Substitutions in a minibinder against an Arc-like DNA binding domain-containing protein

The target was an Arc-like DNA binding domain-containing protein from Chloroflexota, possibly a single domain of it. The site was a largely helical surface mixing nonpolar and charged side chains.

Target sequence: MALQTVTLRLPDLIYRQIERSARRMRRSVEDELVVVVSSALPTLEDLPADIVDDLAQLAYLTDAELWQAARSALSRRDSERMQALLLKRQCEELSTAEEREAKRLAYRSDRTMLVRAQAAVLLKDRGHDISSLRPTLAAA

Starting minibinder, 74 residues: NAFERLLEALSEFFPNKAIAYVLARRFMRLAGPDGDSERSLAEVFEMFRDDLRESFDDPEEFEEILEALYEEDE

Folding the sequences together gives this model.
């Protein structure tokens, strides 16, 4: 069985993170990189490419940028419209245009939740207290 | 185990299994490996509860999914 060889250049931050993990696991940087990539591939095959790109880019963000990403939200208008369409679907069929709108809003909601969750994971891994990310209830 | 229960619950919210899987792994990372996992999962769910509730069209089924995840036996 032949192995493939690739040559790549890693950002210094990424290299140092892999190097620390490799030392902890007592293997080479190259072996650790193979493990990390191999363990990620099955999960990424079925995600839309723009979501995969968004999630991959979060690792390069500053802490301030990660806090902004972790607090991102679907707009109130989009949230209300999505809920209205879902409730309507319980009682009757949606038109073709309404089904497209519901799918677009659901996709935006899914993307937002994944970005928030990944940003929160990265902040926690960097040592931050993420308890401030709890949902905010509107005051009456 | 907690991951499998979480994945089953999230699969009810996300028909795309890849999204449910990725989110479930992120929730487990947020809850941490060493705490009370059910209590930690409840705290993580509270971070996203409003979005999950608004994306789910059956409020009674939503509450059933949460109860199953928390293992509230009576």
């Amino acid at each position: 069985m032949a192995l493939q060889t690739v040559t790549l250049r890693l950002p210094d931050l990424i290299y140092r993170q892999i190097e620390r993990s490799a030392r902890r696991m007592r293997r080479s940087v190259e072996d650790e990189l193979v493990v990390v990539v191999s363990s990620a591939l099955p999960t990424l095959e079925d995600l839309p490419a723009d979501i995969v790109d968004d999630l991959a880019q979060l690792a390069y963000l500053t802490d301030a940028e990660l806090w902004q990403a972790a607090r991102s939200a679907l707009s109130r208008r989009d949230s209300e419209r999505m809920q209205a369409l879902l409730l309507k679907r319980q009682c009757e069929e949606l038109s073709t245009a309404e089904e497209r709108e519901a799918k677009r809003l659901a996709y935006r909601s899914d993307r937002t939740m994944l970005v928030r969750a990944q940003a929160a994971v990265l902040l926690k891994d960097r040592g931050h207290d993420i308890s401030s990310l709890r949902p905010t209830l509107a005051a009456a | 185990n907690a991951f499998e229960r979480l994945l089953e619950a999230l699969s009810e919210f996300f028909p795309n299994k890849a999204i449910a899987y990725v989110l479930a792994r992120r929730f487990m990372r947020l809850a941490g490996p060493d705490g009370d996992s059910e209590r930690s999962l409840a705290e993580v769910f509270e971070m996203f509860r409003d979005d999950l509730r608004e994306s789910f069209d059956d409020p009674e089924e939503f509450e059933e999914i949460l109860e199953a995840l928390y293992e509230e036996d009576e």

All structures and binding effects here were computed, and none was measured.

At the start, the binder's second and third helices lay against the target stretch from Asp110 to Asp125 and reached nearby loops. Each mutant was made from the best design so far, called the current lead, and compared with it. Substitutions always refer to the binder.

The predicted affinity class for Arg29Trp + Ala31Gln + Met47Glu was severely compromised. The mutant had no reliable pose, so only the old contacts offered clues. Binder Arg29 had formed a salt bridge with target Asp125, which tryptophan cannot do, and binder Met47 had rested on target Leu133 and Arg134. Binder Ala31 had only grazed the target. The starting design remained the lead.

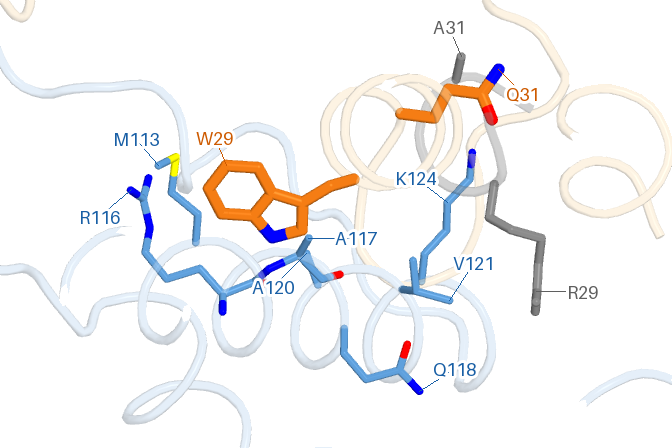
Arg29Trp and Ala31Gln laid onto the earlier pose near target Val121 and Lys124, with old side chains gray, new ones orange and target residues blue. The close-ups each come from a single predicted structure, whose polar contacts are dashed; the text follows the consensus of the predictions, so the two can differ.

Ile19Asn + Glu46Met, compared with the current lead, was predicted to reduce affinity for the target. Again the binder could not be placed reliably. Its Ile19 had lain against target Asp110 and Leu114, while its Glu46 was peripheral. A polar amide may be a poor partner for that leucine, and the pair was dropped.

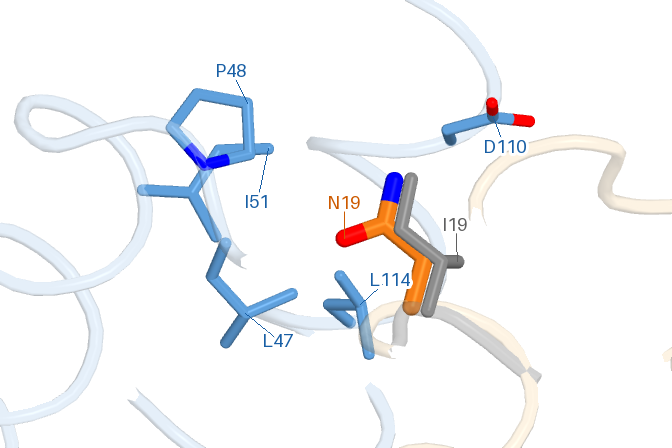
Ile19Asn laid onto the earlier pose near target Leu47, Asp110 and Leu114.

Binding was modelled for Tyr21Gln + Met47Gln, which hurt it and left the pose uncertain. Binder Tyr21 had made no lasting target contact. Like the earlier glutamate, glutamine at 47 put a polar group where methionine had met target Leu133, a possible cause of both setbacks. Neither substitution was kept.

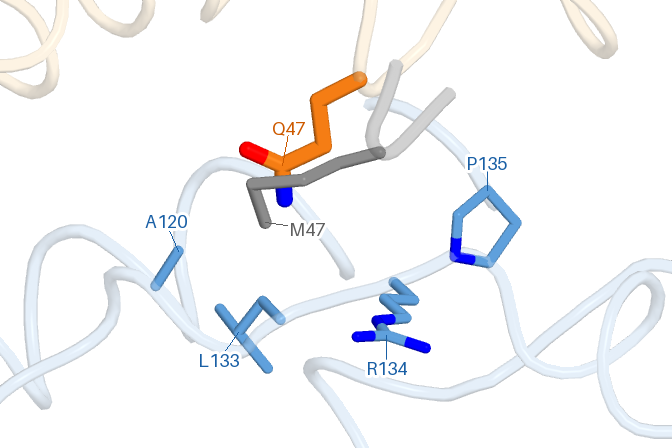
Met47Gln near target Ala120, Leu133 and Arg134.

With Ile19Val + Val22Ala, predicted binding went up sharply. Binder Val19 kept the contacts with target Asp110 and Leu114, while binder position 22 exchanged target Thr43 and Leu114 for Leu47. The pose shifted: binder Arg25 gained a hydrogen bond to the backbone of target Ser38, binder Phe3 and Glu4 reached the target, and binder Met47 lost its backbone hydrogen bond to target Arg116. Smaller nonpolar side chains may have let the helix settle better, though their separate effects were unknown. This mutant became the current lead.

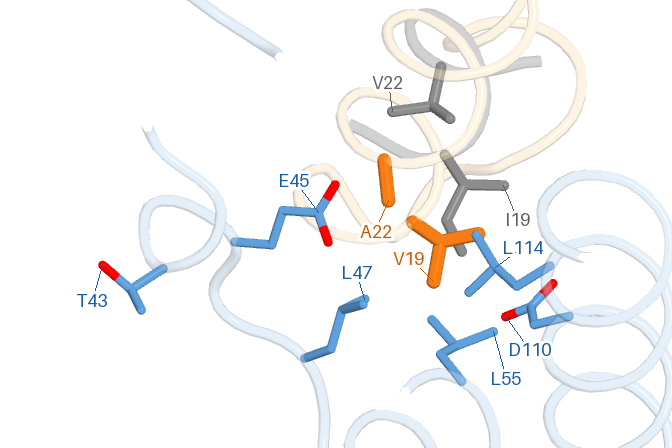
Ile19Val and Val22Ala with target Thr43, Leu47, Asp110 and Leu114.

For Val19Trp + Pro33Glu + Asp50Trp, the computed affinity class was compromised. Binder Trp19 spread over more of the target, including Leu47, Ile51 and Tyr107, and binder Trp50 reached target Pro135. However, binder position 33 gave up target Arg24 and Met25, and binder Phe48 lost target Met113. The added surface may not have repaid these losses, and the lead stood.

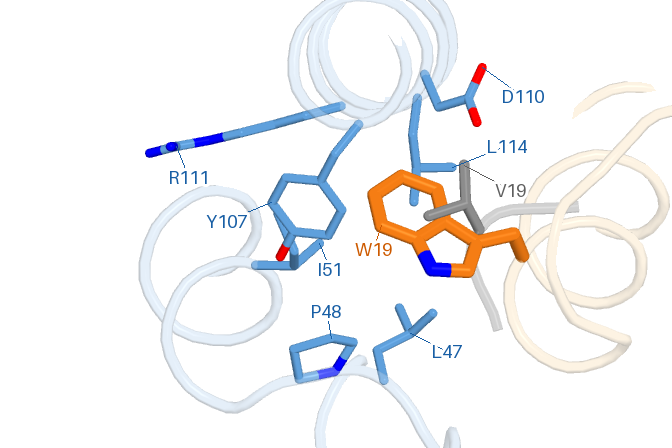
Val19Trp among target Leu47, Ile51, Tyr107, Asp110 and Leu114.

Relative to the current lead, Phe3Arg + Arg26Glu was expected to reduce affinity greatly. Binder Arg26 had made a salt bridge with target Glu45 and a hydrogen bond with target Gln118. Glutamate lost both, and its charge probably suited this acidic neighborhood poorly. Binder position 3 also left target Val34, and the pose moved. The mutant was discarded.

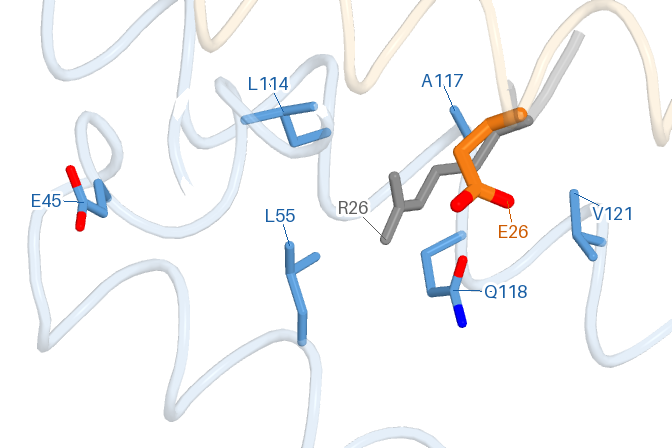
Arg26Glu near target Glu45, Ala117, Gln118 and Val121.

Binding was evaluated for Glu46Gln + Phe48Met, which hurt it in the model. Binder Met48 met the same target residues as phenylalanine had, Met113, Arg116 and Ala117, and binder Gln46 stayed at the margin. A flexible chain may fill that space less well than a ring, but apart from a few losses elsewhere the contacts explained little. The lead was unchanged.

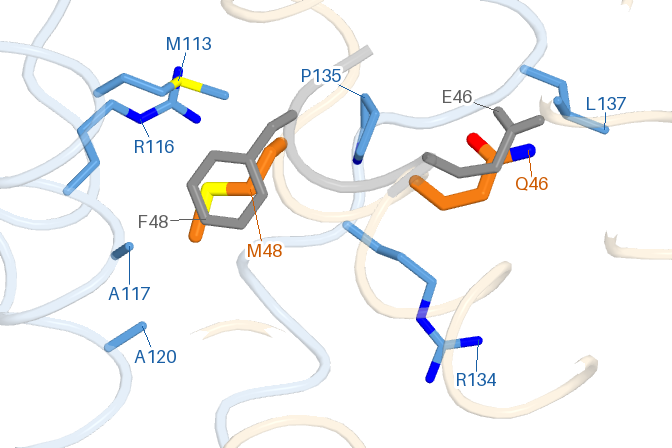
Phe48Met and Glu46Gln with target Met113, Arg116, Ala117 and Pro135.

With Leu23His + Glu46Asp, computed binding went down steeply. Binder His23 still touched target Met113 and Leu114, but presented a polar ring to two nonpolar side chains, and binder Val19 lost target Leu114. Since binder Asp46 only brushed the target, histidine seemed the likelier cause. This mutant was set aside.

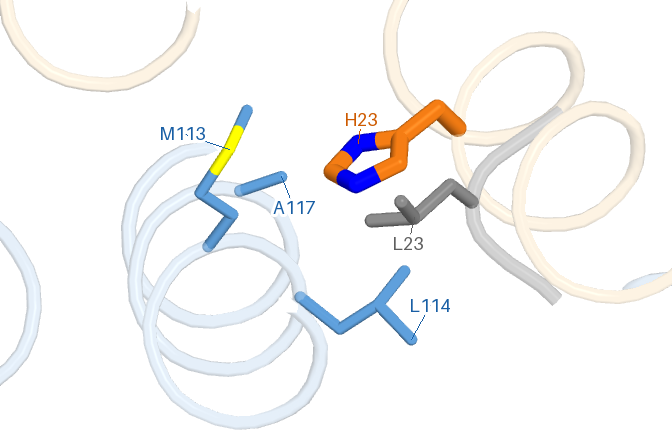
Leu23His beside target Met113, Leu114 and Ala117.

The affinity class predicted for Leu23Met + Leu30Asn was badly compromised, with no dependable pose. Both binder leucines had covered nonpolar target surface, Leu23 at Met113 and Leu114, and Leu30 at Ala120, Val121 and Ile130. Asparagine was the greater chemical departure, but either substitution could have contributed, and both leucines stayed.

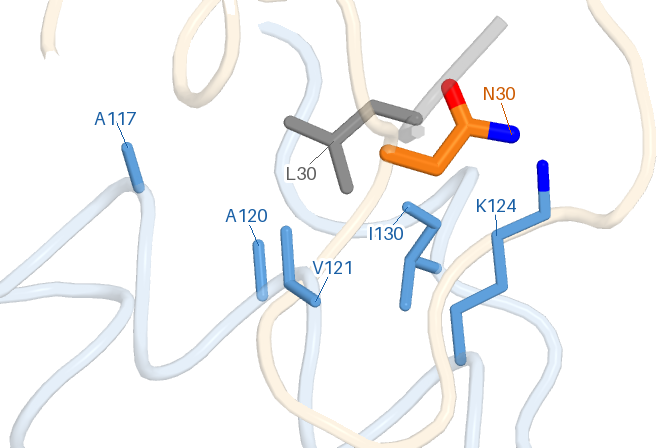
Leu30Asn laid onto the earlier pose near target Ala120, Val121, Lys124 and Ile130.

Leu30Asp + Leu52Met, set against the current lead, was predicted to weaken affinity markedly. No trustworthy pose emerged here either. Aspartate would bring a charge to the nonpolar patch around target Val121, where shedding its water would probably be costly. Binder Leu52 had touched target Met113, so its replacement may also have mattered. The pair was rejected.

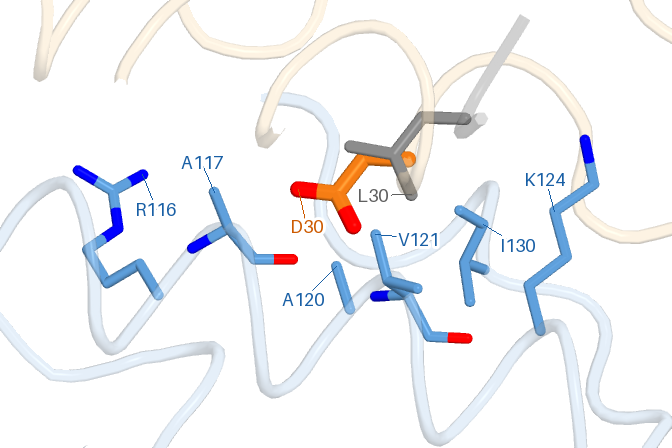
Leu30Asp laid onto the earlier pose near target Ala120, Val121, Lys124 and Ile130.

Binding was computed for Leu7Ile + Leu30Ile + Glu54Ala, which neither helped nor hurt it appreciably. Binder Ile30 lost target Ile130 but kept target Ala120 and Val121 and the backbone hydrogen bond to target Lys124, suggesting that nonpolar character mattered more than exact shape. Binder Ala54 gave up a hydrogen bond to target Ser79, and binder position 7 made no steady contact. The current lead was retained.

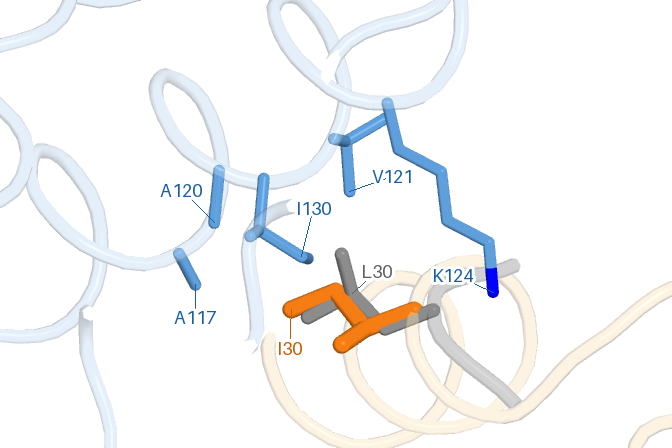
Leu30Ile with target Ala120, Val121, Lys124 and Ile130.

With Glu46Asp + Ser55Arg, predicted binding went up. Binder Ser55 had scarcely reached the target, whereas the longer arginine formed a salt bridge with target Asp110 and hydrogen bonds to target Ser109 and the backbone of target Ala106. Binder Asp46 remained peripheral, so arginine was the more plausible source of the gain. Both substitutions were carried forward in the new lead.

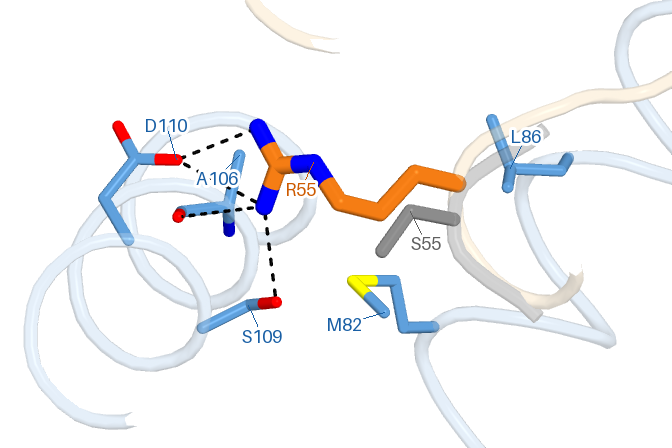
Ser55Arg with target Ala106, Ser109 and Asp110.

The modelled affinity class for Phe14Tyr + Asp34Pro + Tyr70Glu was improved. Binder Asp34 had hydrogen-bonded to target Ser131 but sat close to the like charge of target Asp129. Proline removed both interactions, and binder Arg39 gained a salt bridge with that aspartate, so relief of repulsion may have helped. Binder Tyr14 stayed on target Met113, and binder position 70 remained off the interface. A few contacts were traded elsewhere, and all three substitutions entered the current lead.

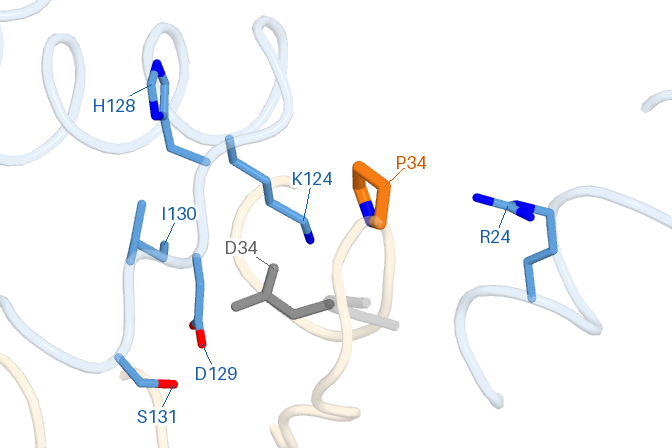
Asp34Pro near target Lys124, Asp129 and Ser131.

Glu4Asn + Ser37Thr + Arg55Phe, compared with the current lead, was predicted to reduce affinity drastically. Binder positions 4 and 37 had no steady target contact before or after. Binder Phe55 had none either, forfeiting arginine's contacts with target Met82, Ser109 and Asp110. Loss of these interactions probably drove the decline, and the lead stood.

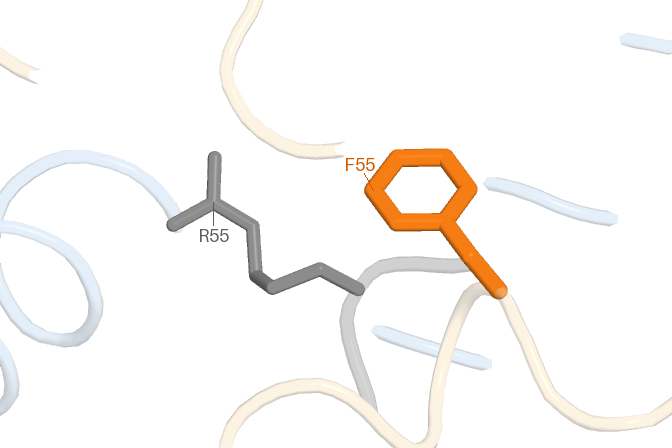
Arg55Phe, with the old binder laid onto the new pose and no target residue near enough to be drawn.

Binding was assessed for Phe3Leu + Asp51Asn + Glu54Gly, which was predicted to hurt it severely and gave no credible pose. Asparagine could not sustain the salt bridge between binder Asp51 and target Arg116. Glycine removed the side chain that bonded to target Ser79, but alanine had been tolerated there, so any harm might instead have come from a loosened helix. Binder Phe3 was by then off the interface. None of the three was adopted.

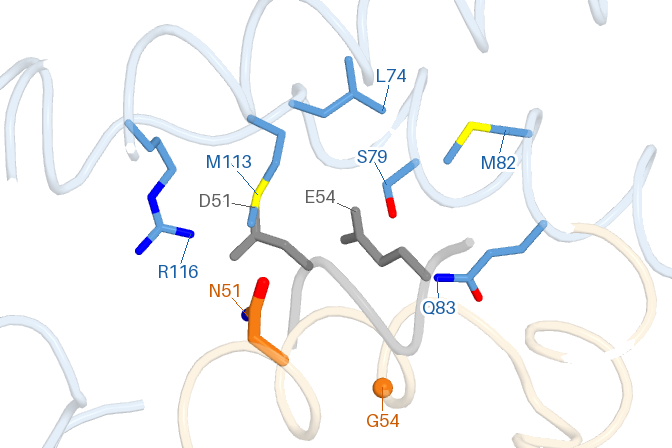
Glu54Gly and Asp51Asn laid onto the earlier pose near target Ser79, Met113 and Arg116.

With Leu30Ile + Arg39Tyr, expected binding stayed about where it was. Binder Ile30 behaved as before. Binder Tyr39 gave up the salt bridge with target Asp129 but also escaped the like charge of target Lys124, and it hydrogen-bonded to target Asp129 and the backbone of target Ile130 and Ser131. These exchanges may have balanced out, and the lead did not change.

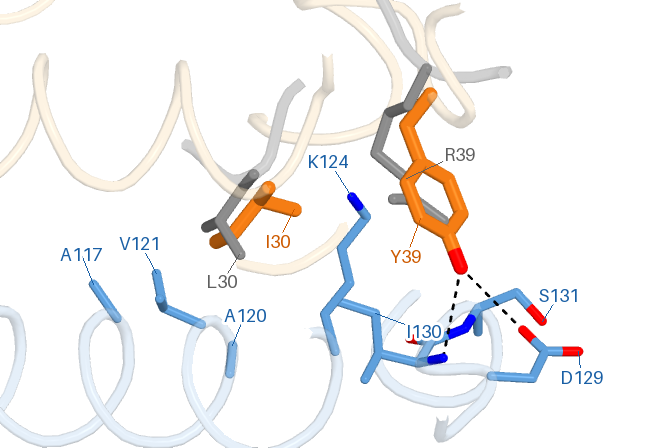
Arg39Tyr and Leu30Ile with target Val121, Lys124, Asp129, Ile130 and Ser131.

For Tyr14Trp + Glu38Gly + Arg55Tyr, the predicted affinity class was heavily compromised. Binder Trp14 added a hydrogen bond to target Asp110, and binder position 38 remained clear of the target. Binder Tyr55 kept target Met82 and Ser109 but lost the salt bridge with target Asp110, while binder Arg39 lost its bonds to target Asp129 and Ser131. As with phenylalanine, the result suggested a need for positive charge at 55. The mutant was dropped.

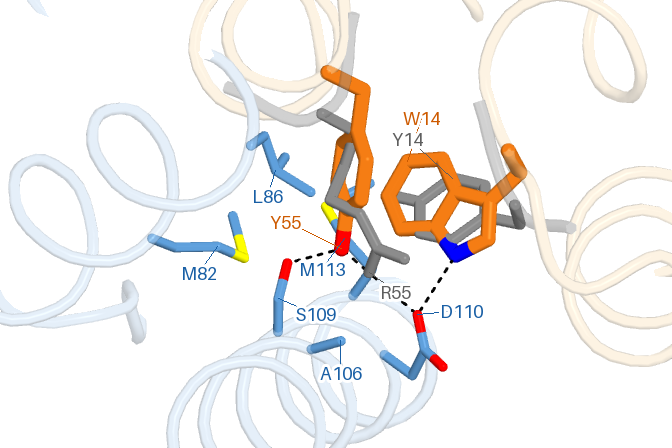
Arg55Tyr and Tyr14Trp with target Met82, Ser109, Asp110 and Met113.

Glu4Arg + Gly32Tyr, relative to the current lead, was computed to lower affinity. Binder Arg4 made no lasting target contact, and binder Tyr32 gained a backbone hydrogen bond to target Lys124. The contacts did not explain the decline, although the binder's loop may have relied on glycine's flexibility. Neither substitution was kept.

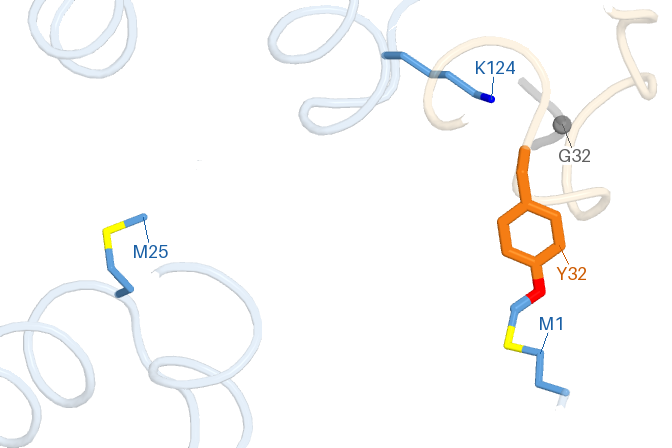
Gly32Tyr near target Met1, Met25 and Lys124.

The best design overall carried Phe14Tyr + Ile19Val + Val22Ala + Asp34Pro + Glu46Asp + Ser55Arg + Tyr70Glu. It had a confidently modelled interface and was predicted to bind far better than the starting design.

Final sequence: NAFERLLEALSEFYPNKAVAYALARRFMRLAGPPGDSERSLAEVFDMFRDDLRERFDDPEEFEEILEALEEEDE

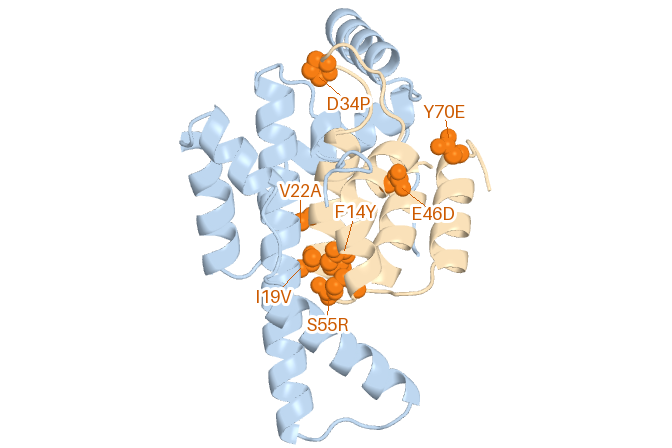
The whole final complex, with the target pale blue, the binder pale orange and side chains that differ from the start as orange spheres.

Because substitutions always came in groups, the preferences at single positions were inferences. The predictions favored a nonpolar core over target Met113, Leu114, Ala120 and Val121, supplied by binder Leu23, Phe48 and leucine or isoleucine at 30. They also favored small nonpolar side chains at binder positions 19 and 22, and methionine at 47 against target Leu133.

Around that core, the predictions favored complementary charges: binder Arg26 with target Glu45, binder Arg29 with target Asp125, binder Asp51 with target Arg116, and binder Arg55 with target Asp110. Near target Asp129, either arginine or tyrosine served at binder position 39, and a neutral residue at 34 appeared preferable to an acid. By the same predictions, the things to avoid were polar side chains at binder positions 19, 23, 30 and 47, great bulk at 19, and substitutions that removed or reversed the charges at 26, 29, 51 and 55.